Substitutions in a minibinder against a cullin neddylation domain

The starting design is a 93-residue helical minibinder, modelled with its first two helices against the target, a cullin neddylation domain-containing protein from rosids.

Target sequence: MRRIKIPLPPVDERKKASEDVDKDRRYETDAAIVRIIKGRRVLGYQQLVSECVQKLSLIFKPDIKEIKKRIKDLITREYLERDKENPTMFRYLA

Starting design: SYEENRRFVEGLIELLEDFPRAVRAAVDRGLTLEEFRRDKLGHVRANLRMIRDTRRELRRAGLDDLLRELNRARRRFLRAIRRNIRQARRNSQ

The two are predicted to dock like this:
Amino acid sequence: MRRIKIPLPPVDERKKASEDVDKDRRYETDAAIVRIIKGRRVLGYQQLVSECVQKLSLIFKPDIKEIKKRIKDLITREYLERDKENPTMFRYLA
Amino acid sequence: SYEENRRFVEGLIELLEDFPRAVRAAVDRGLTLEEFRRDKLGHVRANLRMIRDTRRELRRAGLDDLLRELNRARRRFLRAIRRNIRQARRNSQ
């Protein structure tokens, strides 16, 4: 029988986990962006940001400046690109 | 927390200032009303949704100063978008 609940880490690990929380939030943000653009194939910038805010709000209060930073990074890492014909649109790169 | 809400509101206001400037550049280059409806209206709707939801959250949290800041940005956004639509309509004539 699978356990439904996982115990929380010890308090000492949580005190050091402030930086780990930030890393977890970056991971969750990247995953959300990729999932959204992968499903949409092509999507506008404000639409991508808006959907990312909606999904992340279920987990934590998002930071729009961080979302913009993650989008820029994901473009550099070639997960998505600006559409050449309409540069306000983004397309998923497989 | 208040700081998380402040950061979120600041980021949202930046989007609300940046987008109308980008649309302004497009209408200055001849973007028509048809092209605006096709290419930009979805962005406007996304911004308005974020404003609506954020205003609701700020009201529930009692963060009146952030709410006032967002309301001012919303008014500026709507004025700028209306001006852009007028120019797009002129471009269509």
């Amino acid at each position: 029988m699978r356990r439904i609940k996982i115990p929380l880490p010890p308090v000492d690990e949580r005190k050091k986990a402030s930086e780990d929380v930030d890393k977890d939030r970056r991971y969750e943000t990247d995953a959300a962006i990729v999932r959204i653009i992968k499903g949409r194939r092509v999507l506008g910038y404000q639409q991508l940001v808006s959907e990312c805010v909606q999904k992340l709000s279920l987990i934590f209060k998002p930071d729009i400046k961080e979302i913009k930073k993650r989008i820029k990074d994901l473009i550099t890492r070639e997960y998505l690109e600006r559409d050449k014909e309409n540069p306000t649109m983004f397309r998923y790169l497989a | 927390s208040y700081e998380e809400n402040r950061r979120f509101v600041e980021g949202l206001i930046e989007l609300l200032e940046d987008f109308p400037r980008a649309v302004r550049a497009a209408v200055d280059r001849g973007l028509t009303l048809e092209e605006f409806r096709r290419d930009k209206l979805g962005h406007v709707r996304a911004n308005l949704r974020m404003i609506r939801d954020t205003r609701r959250e700020l009201r529930r949290a009692g963060l009146d100063d952030l709410l006032r800041e967002l309301n001012r940005a919303r008014r500026r956004f709507l004025r700028a978008i209306r001006r852009n639509i007028r120019q797009a309509r002129r471009n269509s004539q």

Helix 1 lays Phe8 and Leu15 against the target's Ile64, while its acidic residues pair with the target's Arg25 and Lys68. Helix 2 runs past the target's Gln46, Gln47 and Ser50. Each step makes substitutions in the working design, the best so far, and is judged against it. Every structure here, and every gain, loss or tie, is computed rather than measured.

1. Problem: Should F8Y+L15I be avoided? Solution: Yes, predicted binding drops sharply. In helix 1, Phe8 rests against the target's Val53, Lys61, Pro62 and Ile64, and Leu15 against its Ile64 and Lys68. The variant has no reliable placement. An added hydroxyl or a branch near the backbone may spoil this largely nonpolar fit.

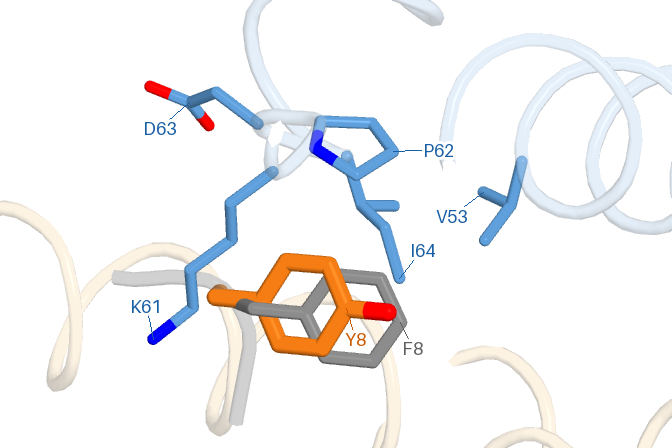
F8Y near the target's Val53, Lys61, Pro62 and Ile64, with the old side chain gray, the new one orange and target residues blue. Here and below, any dashes link polar atoms that lie close in one sampled model; the description keeps to bonds found in a majority of the models.

2. Problem: How does R7D+N47D alter recognition of the target? Solution: Predicted recognition becomes far worse. Arg7 in helix 1 grazes the target's Asp63, and Asn47 in helix 2 lies against its Gln46. With two aspartates, the binder's position is uncertain. Repulsion from Asp63 is plausible, though either substitution could be responsible.

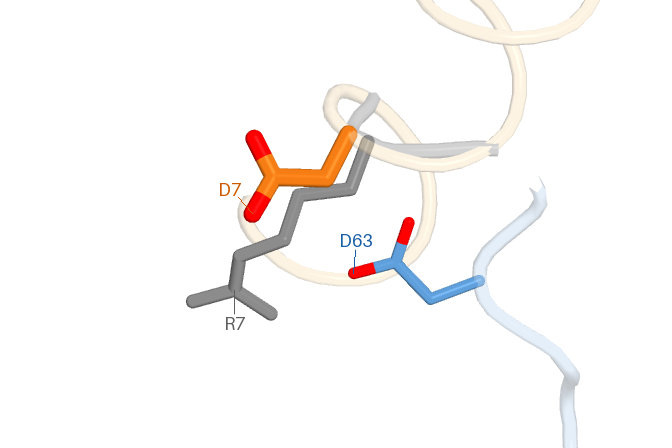
R7D beside the target's Asp63, with the variant laid onto the earlier design's pose.

3. Problem: Would L15V+D39E make a stronger or weaker binder? Solution: Much weaker, by prediction, with no dependable bound arrangement. Asp39 in helix 2 only brushes the target's Asn86, so suspicion falls on position 15, where valine may not reach the target's Ile64 and Lys68 as leucine does.

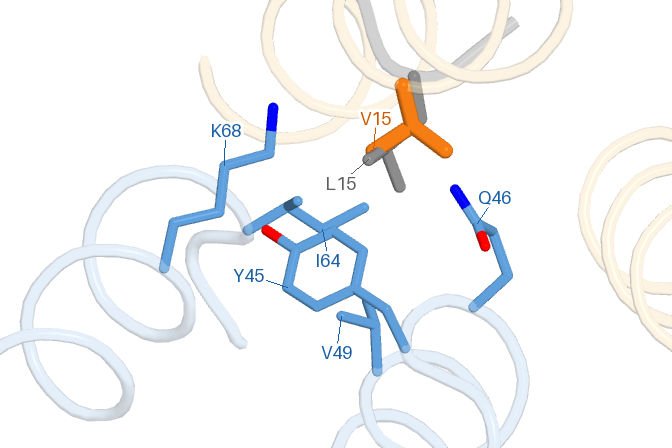
L15V near the target's Val49, Ile64 and Lys68.

4. Problem: What does F8E+G11I do to affinity? Solution: It greatly reduces predicted affinity, and the binder cannot be placed with confidence. Glutamate puts a charge where the ring of Phe8 covers the target's Val53 and Ile64. The binder's Gly11 just reaches that same Ile64, so a bulky replacement may also crowd it.

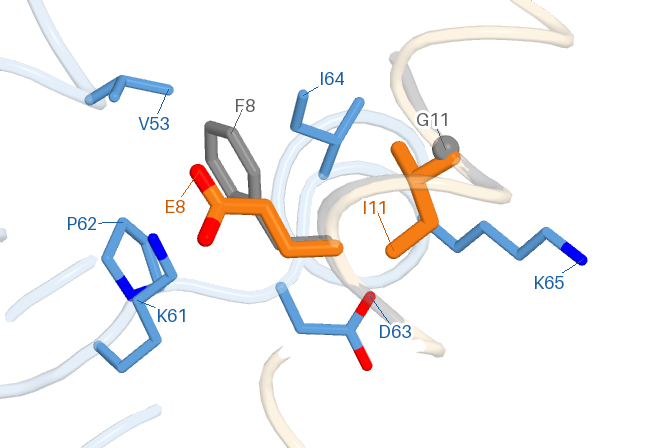
F8E+G11I near the target's Val53, Lys61 and Ile64, with the variant laid onto the earlier design's pose.

5. Problem: Does the E4I+F19Y variant bind more tightly than the working design? Solution: No, modelled binding is far weaker. In helix 1, Glu4 forms a salt bridge with the target's Arg25 and leans on its Lys61, while Phe19 meets its Gln46. Isoleucine cannot pair with a charge, and tyrosine adds a hydroxyl to accommodate. No trustworthy complex emerges to show which matters.

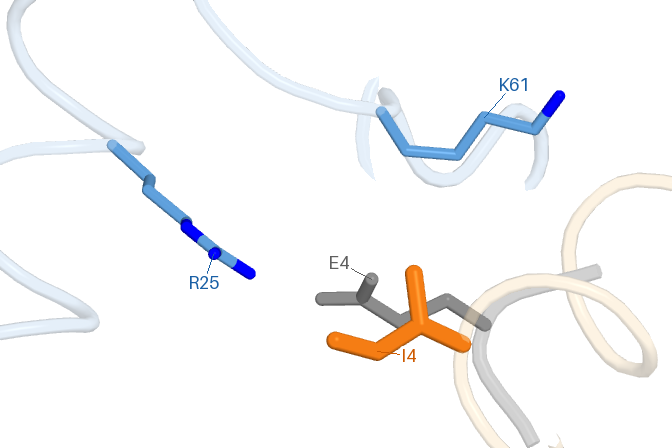
E4I beside the target's Arg25 and Lys61.

6. Problem: Is D18N+E57S a pair to avoid? Solution: Yes, expected binding falls steeply, and the binder's placement is unresolved. Asp18 in helix 1 forms a salt bridge with the target's Lys68, as Glu57 in helix 2 does with its Lys61. Both replacements are neutral, suggesting that polarity cannot stand in for charge at one or both sites.

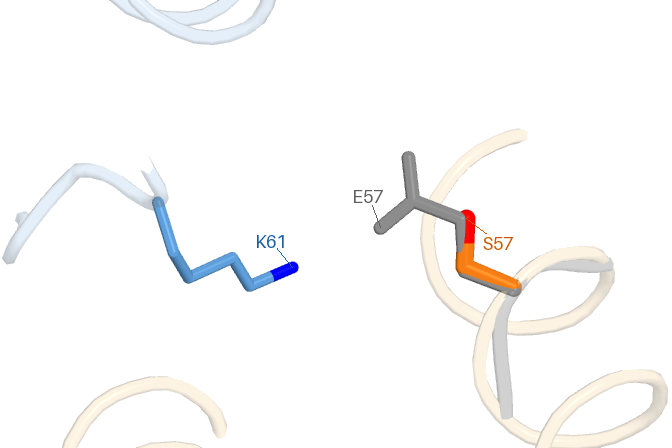
E57S beside the target's Lys61, with the variant laid onto the earlier design's pose.

7. Problem: What happens to recognition with K40M+N84S? Solution: Predicted recognition improves. Lys40 in helix 2 hydrogen-bonds to the target's Thr88, whereas Met40 makes no lasting contact. Position 84, in helix 3, has no stable target contact before or after. These contacts do not explain the gain. Both substitutions enter the working design.

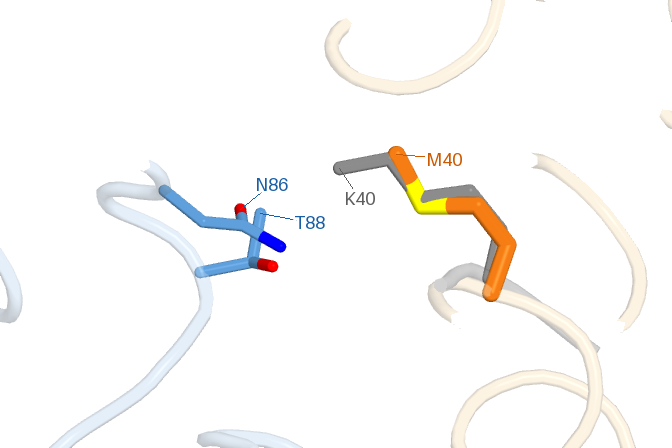
K40M near the target's Asn86 and Thr88.

8. Problem: Is the binder stronger or weaker with R7K+R49K? Solution: Neither; predicted binding is comparable. Lys7 skims the target's Asp63 just as arginine does. In helix 2, Arg49 hydrogen-bonds to the target's Ser50, while Lys49 rests on its Gln54 instead. Both sites seem to accept either long, positive side chain. The working design keeps its arginines.

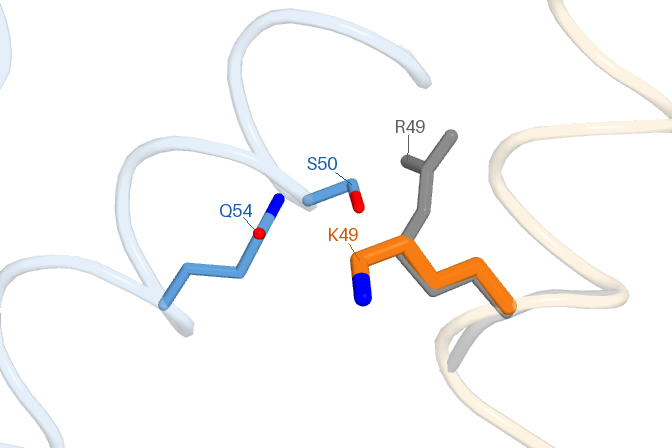
R49K near the target's Ser50 and Gln54.

9. Problem: How does affinity respond to N5F+E57K? Solution: Computed affinity falls a long way. Position 5 in helix 1 hardly meets the target's Lys61 with either side chain. Lys57, however, gives up the salt bridge to Lys61 and merely grazes the target's Ser57, and the binder's Phe8 loses Lys61 too. Together with step 6, this suggests position 57 needs its negative charge.

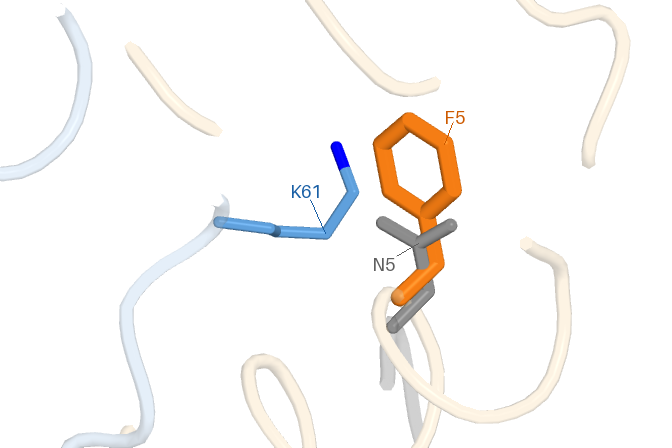
N5F beside the target's Lys61.

10. Problem: Does E4K+E14T tighten binding? Solution: No, predicted binding is much weaker. Lys4 still lies against the target's Lys61, but brings a positive charge close to its Arg25, replacing a salt bridge with likely repulsion. Further along helix 1, Thr14 scarcely reaches the target's Lys68, with which Glu14 pairs.

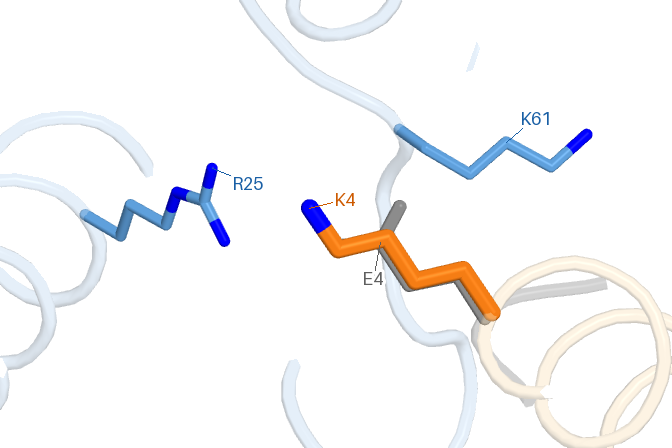
E4K beside the target's Arg25 and Lys61.

11. Problem: Should we steer clear of L12W+H43S? Solution: Yes, modelled binding drops. Position 12 in helix 1 contacts the target's Ile64 either way. In helix 2, His43 sits against the target's Gly44, Gln46 and Thr88 and hydrogen-bonds to the backbone of its Tyr45 and Thr88. Ser43 keeps only the Gln46 contact, probably because it is too short. New packing by the binder's Leu15 and Met50 apparently does not compensate.

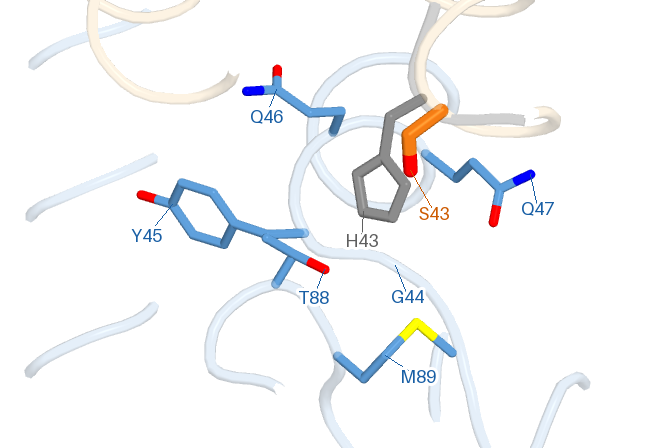
H43S near the target's Gly44, Tyr45, Gln46 and Thr88.

12. Problem: How does A46S+M50I affect recognition? Solution: Predicted recognition worsens greatly, leaving the bound orientation in doubt. In helix 2, Ala46 fits against the target's Gln46 and Gln47, and Met50 against its Ser50. Serine adds polarity and isoleucine adds branching, and either might disturb this close approach.

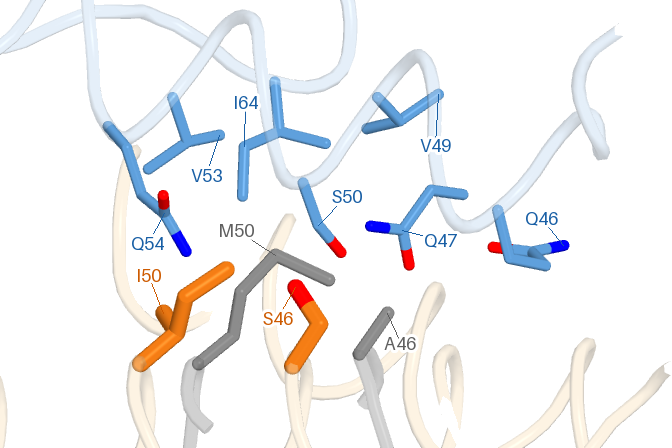
A46S+M50I near the target's Gln46, Gln47 and Ser50.

13. Problem: Would you call the R7E+E10D variant stronger or weaker? Solution: Far weaker, as modelled. Glu7 sets a negative charge near the target's Asp63, while position 10 in helix 1 only brushes the target's Lys65 before and after. Repulsion is the likely cause, since both acids tried at position 7 accompany large losses and lysine does not.

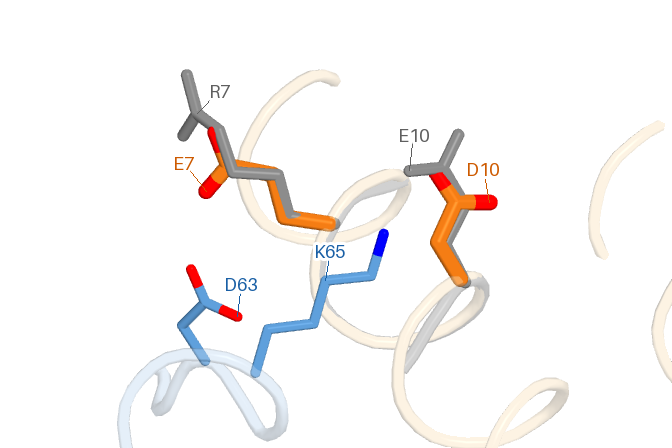
R7E+E10D beside the target's Asp63 and Lys65.

14. Problem: What does D39Y+H43Q do to affinity? Solution: It raises predicted affinity greatly. Where Asp39 only grazes the target's Asn86, Tyr39 lies against its Met89, a good nonpolar partner for a ring. Gln43 keeps hydrogen bonds to the target's Tyr45 backbone and Thr88, adds one to its Gln46 backbone, and reaches its Gln47. A flexible amide, able to donate and accept hydrogen bonds, seems well suited here. The binder's Leu15 also gains the target's Val49, and Phe19 gains Thr88. The credit cannot be divided, and both substitutions join the working design.

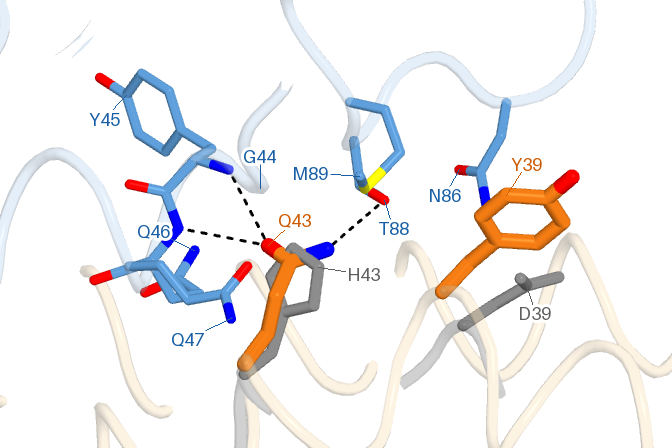
D39Y+H43Q near the target's Tyr45, Gln46, Thr88 and Met89.

15. Problem: Does Y39L+M50G bind more tightly than the working design? Solution: No, predicted binding is essentially unchanged. Leu39 retains the target's Met89 and adds its Asn86, while Gly50 gives up its Ser50. The binder's Glu14 gains a salt bridge to the target's Lys65. The Met50 contact appears dispensable here, unless the gains mask its loss. Neither substitution is kept.

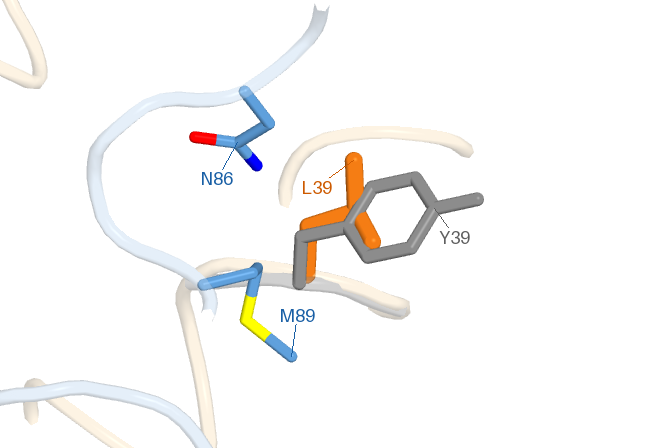
Y39L near the target's Asn86 and Met89.

16. Problem: Should N47K+M50N be avoided? Solution: Yes, computed binding drops heavily, with no convincing complex. Lysine brings length and charge where Asn47 meets the target's Gln46, and asparagine puts a polar group where Met50 meets its Ser50. Since glycine is tolerated at position 50, simply losing methionine is an unlikely explanation.

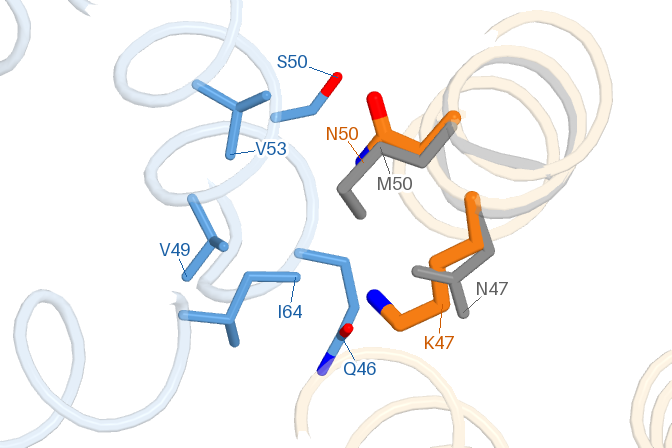
N47K+M50N near the target's Gln46 and Ser50, with the variant laid onto the earlier design's pose.

17. Problem: How does G42L+A46N change recognition? Solution: Predicted recognition is far poorer. Position 42 in helix 2 stays at the fringe of the target's Gln47. Asn46 keeps Gln47 but trades the target's Gln46 for its Ser50. The binder's Leu12, Tyr39 and Gln43 lose the target's Ile64, Met89 and Gln47, respectively, suggesting that added bulk shifts the binder.

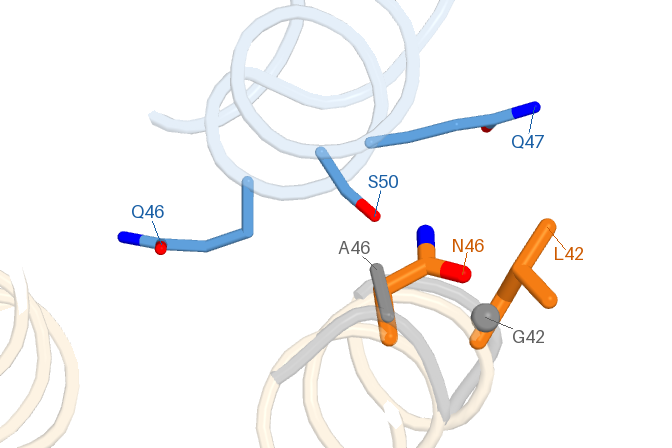
G42L+A46N near the target's Gln46, Gln47 and Ser50.

18. Problem: Does Y39F+V44R give a stronger or weaker binder? Solution: Neither; expected binding is about the same. Phe39 holds the target's Met89 and adds its Asn86, so the tyrosine hydroxyl seems unnecessary. Position 44 in helix 2 makes no consistent target contact as valine or arginine. The working design stands.

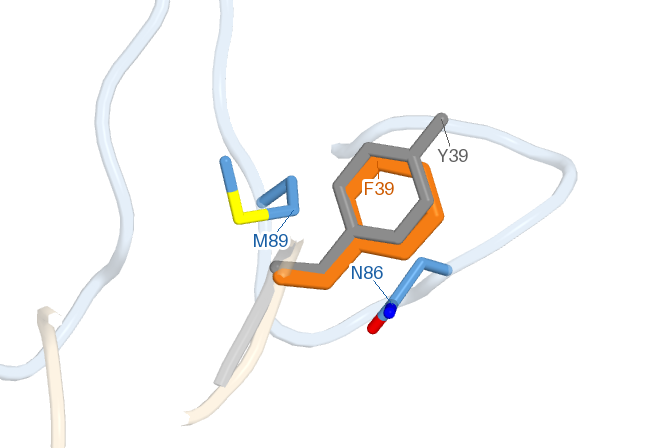
Y39F near the target's Asn86 and Met89.

19. Problem: What is the effect of N47Y+R49D on affinity? Solution: Predicted affinity is greatly reduced. Tyr47 keeps the contact with the target's Gln46 and adds a hydrogen bond, but Asp49 loses the bond Arg49 now makes to its Gln54. Despite some new contacts, the binder's Leu12, Phe19 and Tyr39 lose the target's Ile64, Thr88 and Met89, respectively. The larger ring or the charge reversal may unseat the helices.

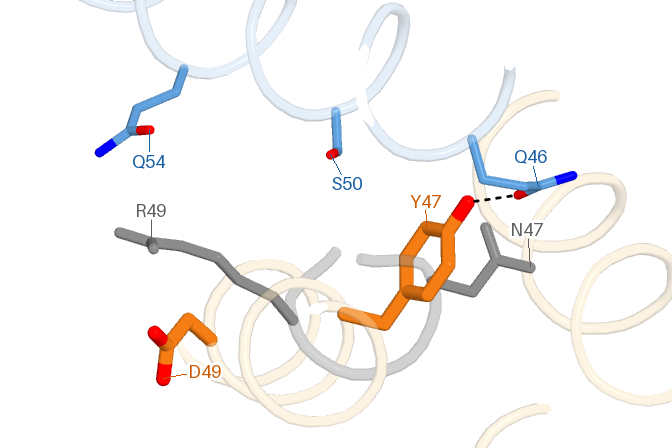
N47Y+R49D near the target's Gln46, Ser50 and Gln54.

The best design overall comes from step 14 and carries D39Y+K40M+H43Q+N84S. It is predicted to bind far better than the starting design, with a confidently modelled interface.

Final design: SYEENRRFVEGLIELLEDFPRAVRAAVDRGLTLEEFRRYMLGQVRANLRMIRDTRRELRRAGLDDLLRELNRARRRFLRAIRRSIRQARRNSQ

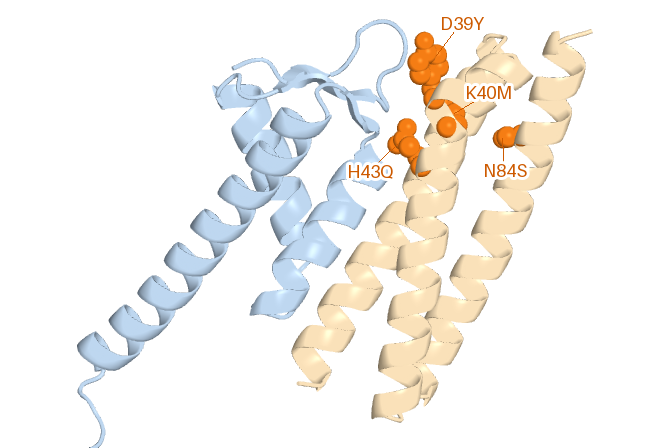
The final complex, with the target pale blue, the binder pale orange and side chains that differ from the start as orange spheres.

What does this target want? Because substitutions come in pairs, each preference is an inference. The predictions favor a nonpolar core on helix 1, with Phe8, Leu12 and Leu15 around the target's Ile64. Around it they favor matched charges: Glu4 for the target's Arg25, Glu14 and Asp18 for its Lys68, Glu57 for its Lys61, and arginine or lysine at position 7 for its Asp63.

On helix 2, they favor Gln43 for hydrogen bonds to the target's backbone, and tyrosine, phenylalanine or leucine at position 39 against its Met89. Small Ala46, neutral Asn47 and a long, positive residue at position 49 are best retained. They disfavor removing or reversing the paired charges, reshaping Phe8 or Leu15, shortening position 43, and crowding the stretch that faces the target's Gln46 and Gln47.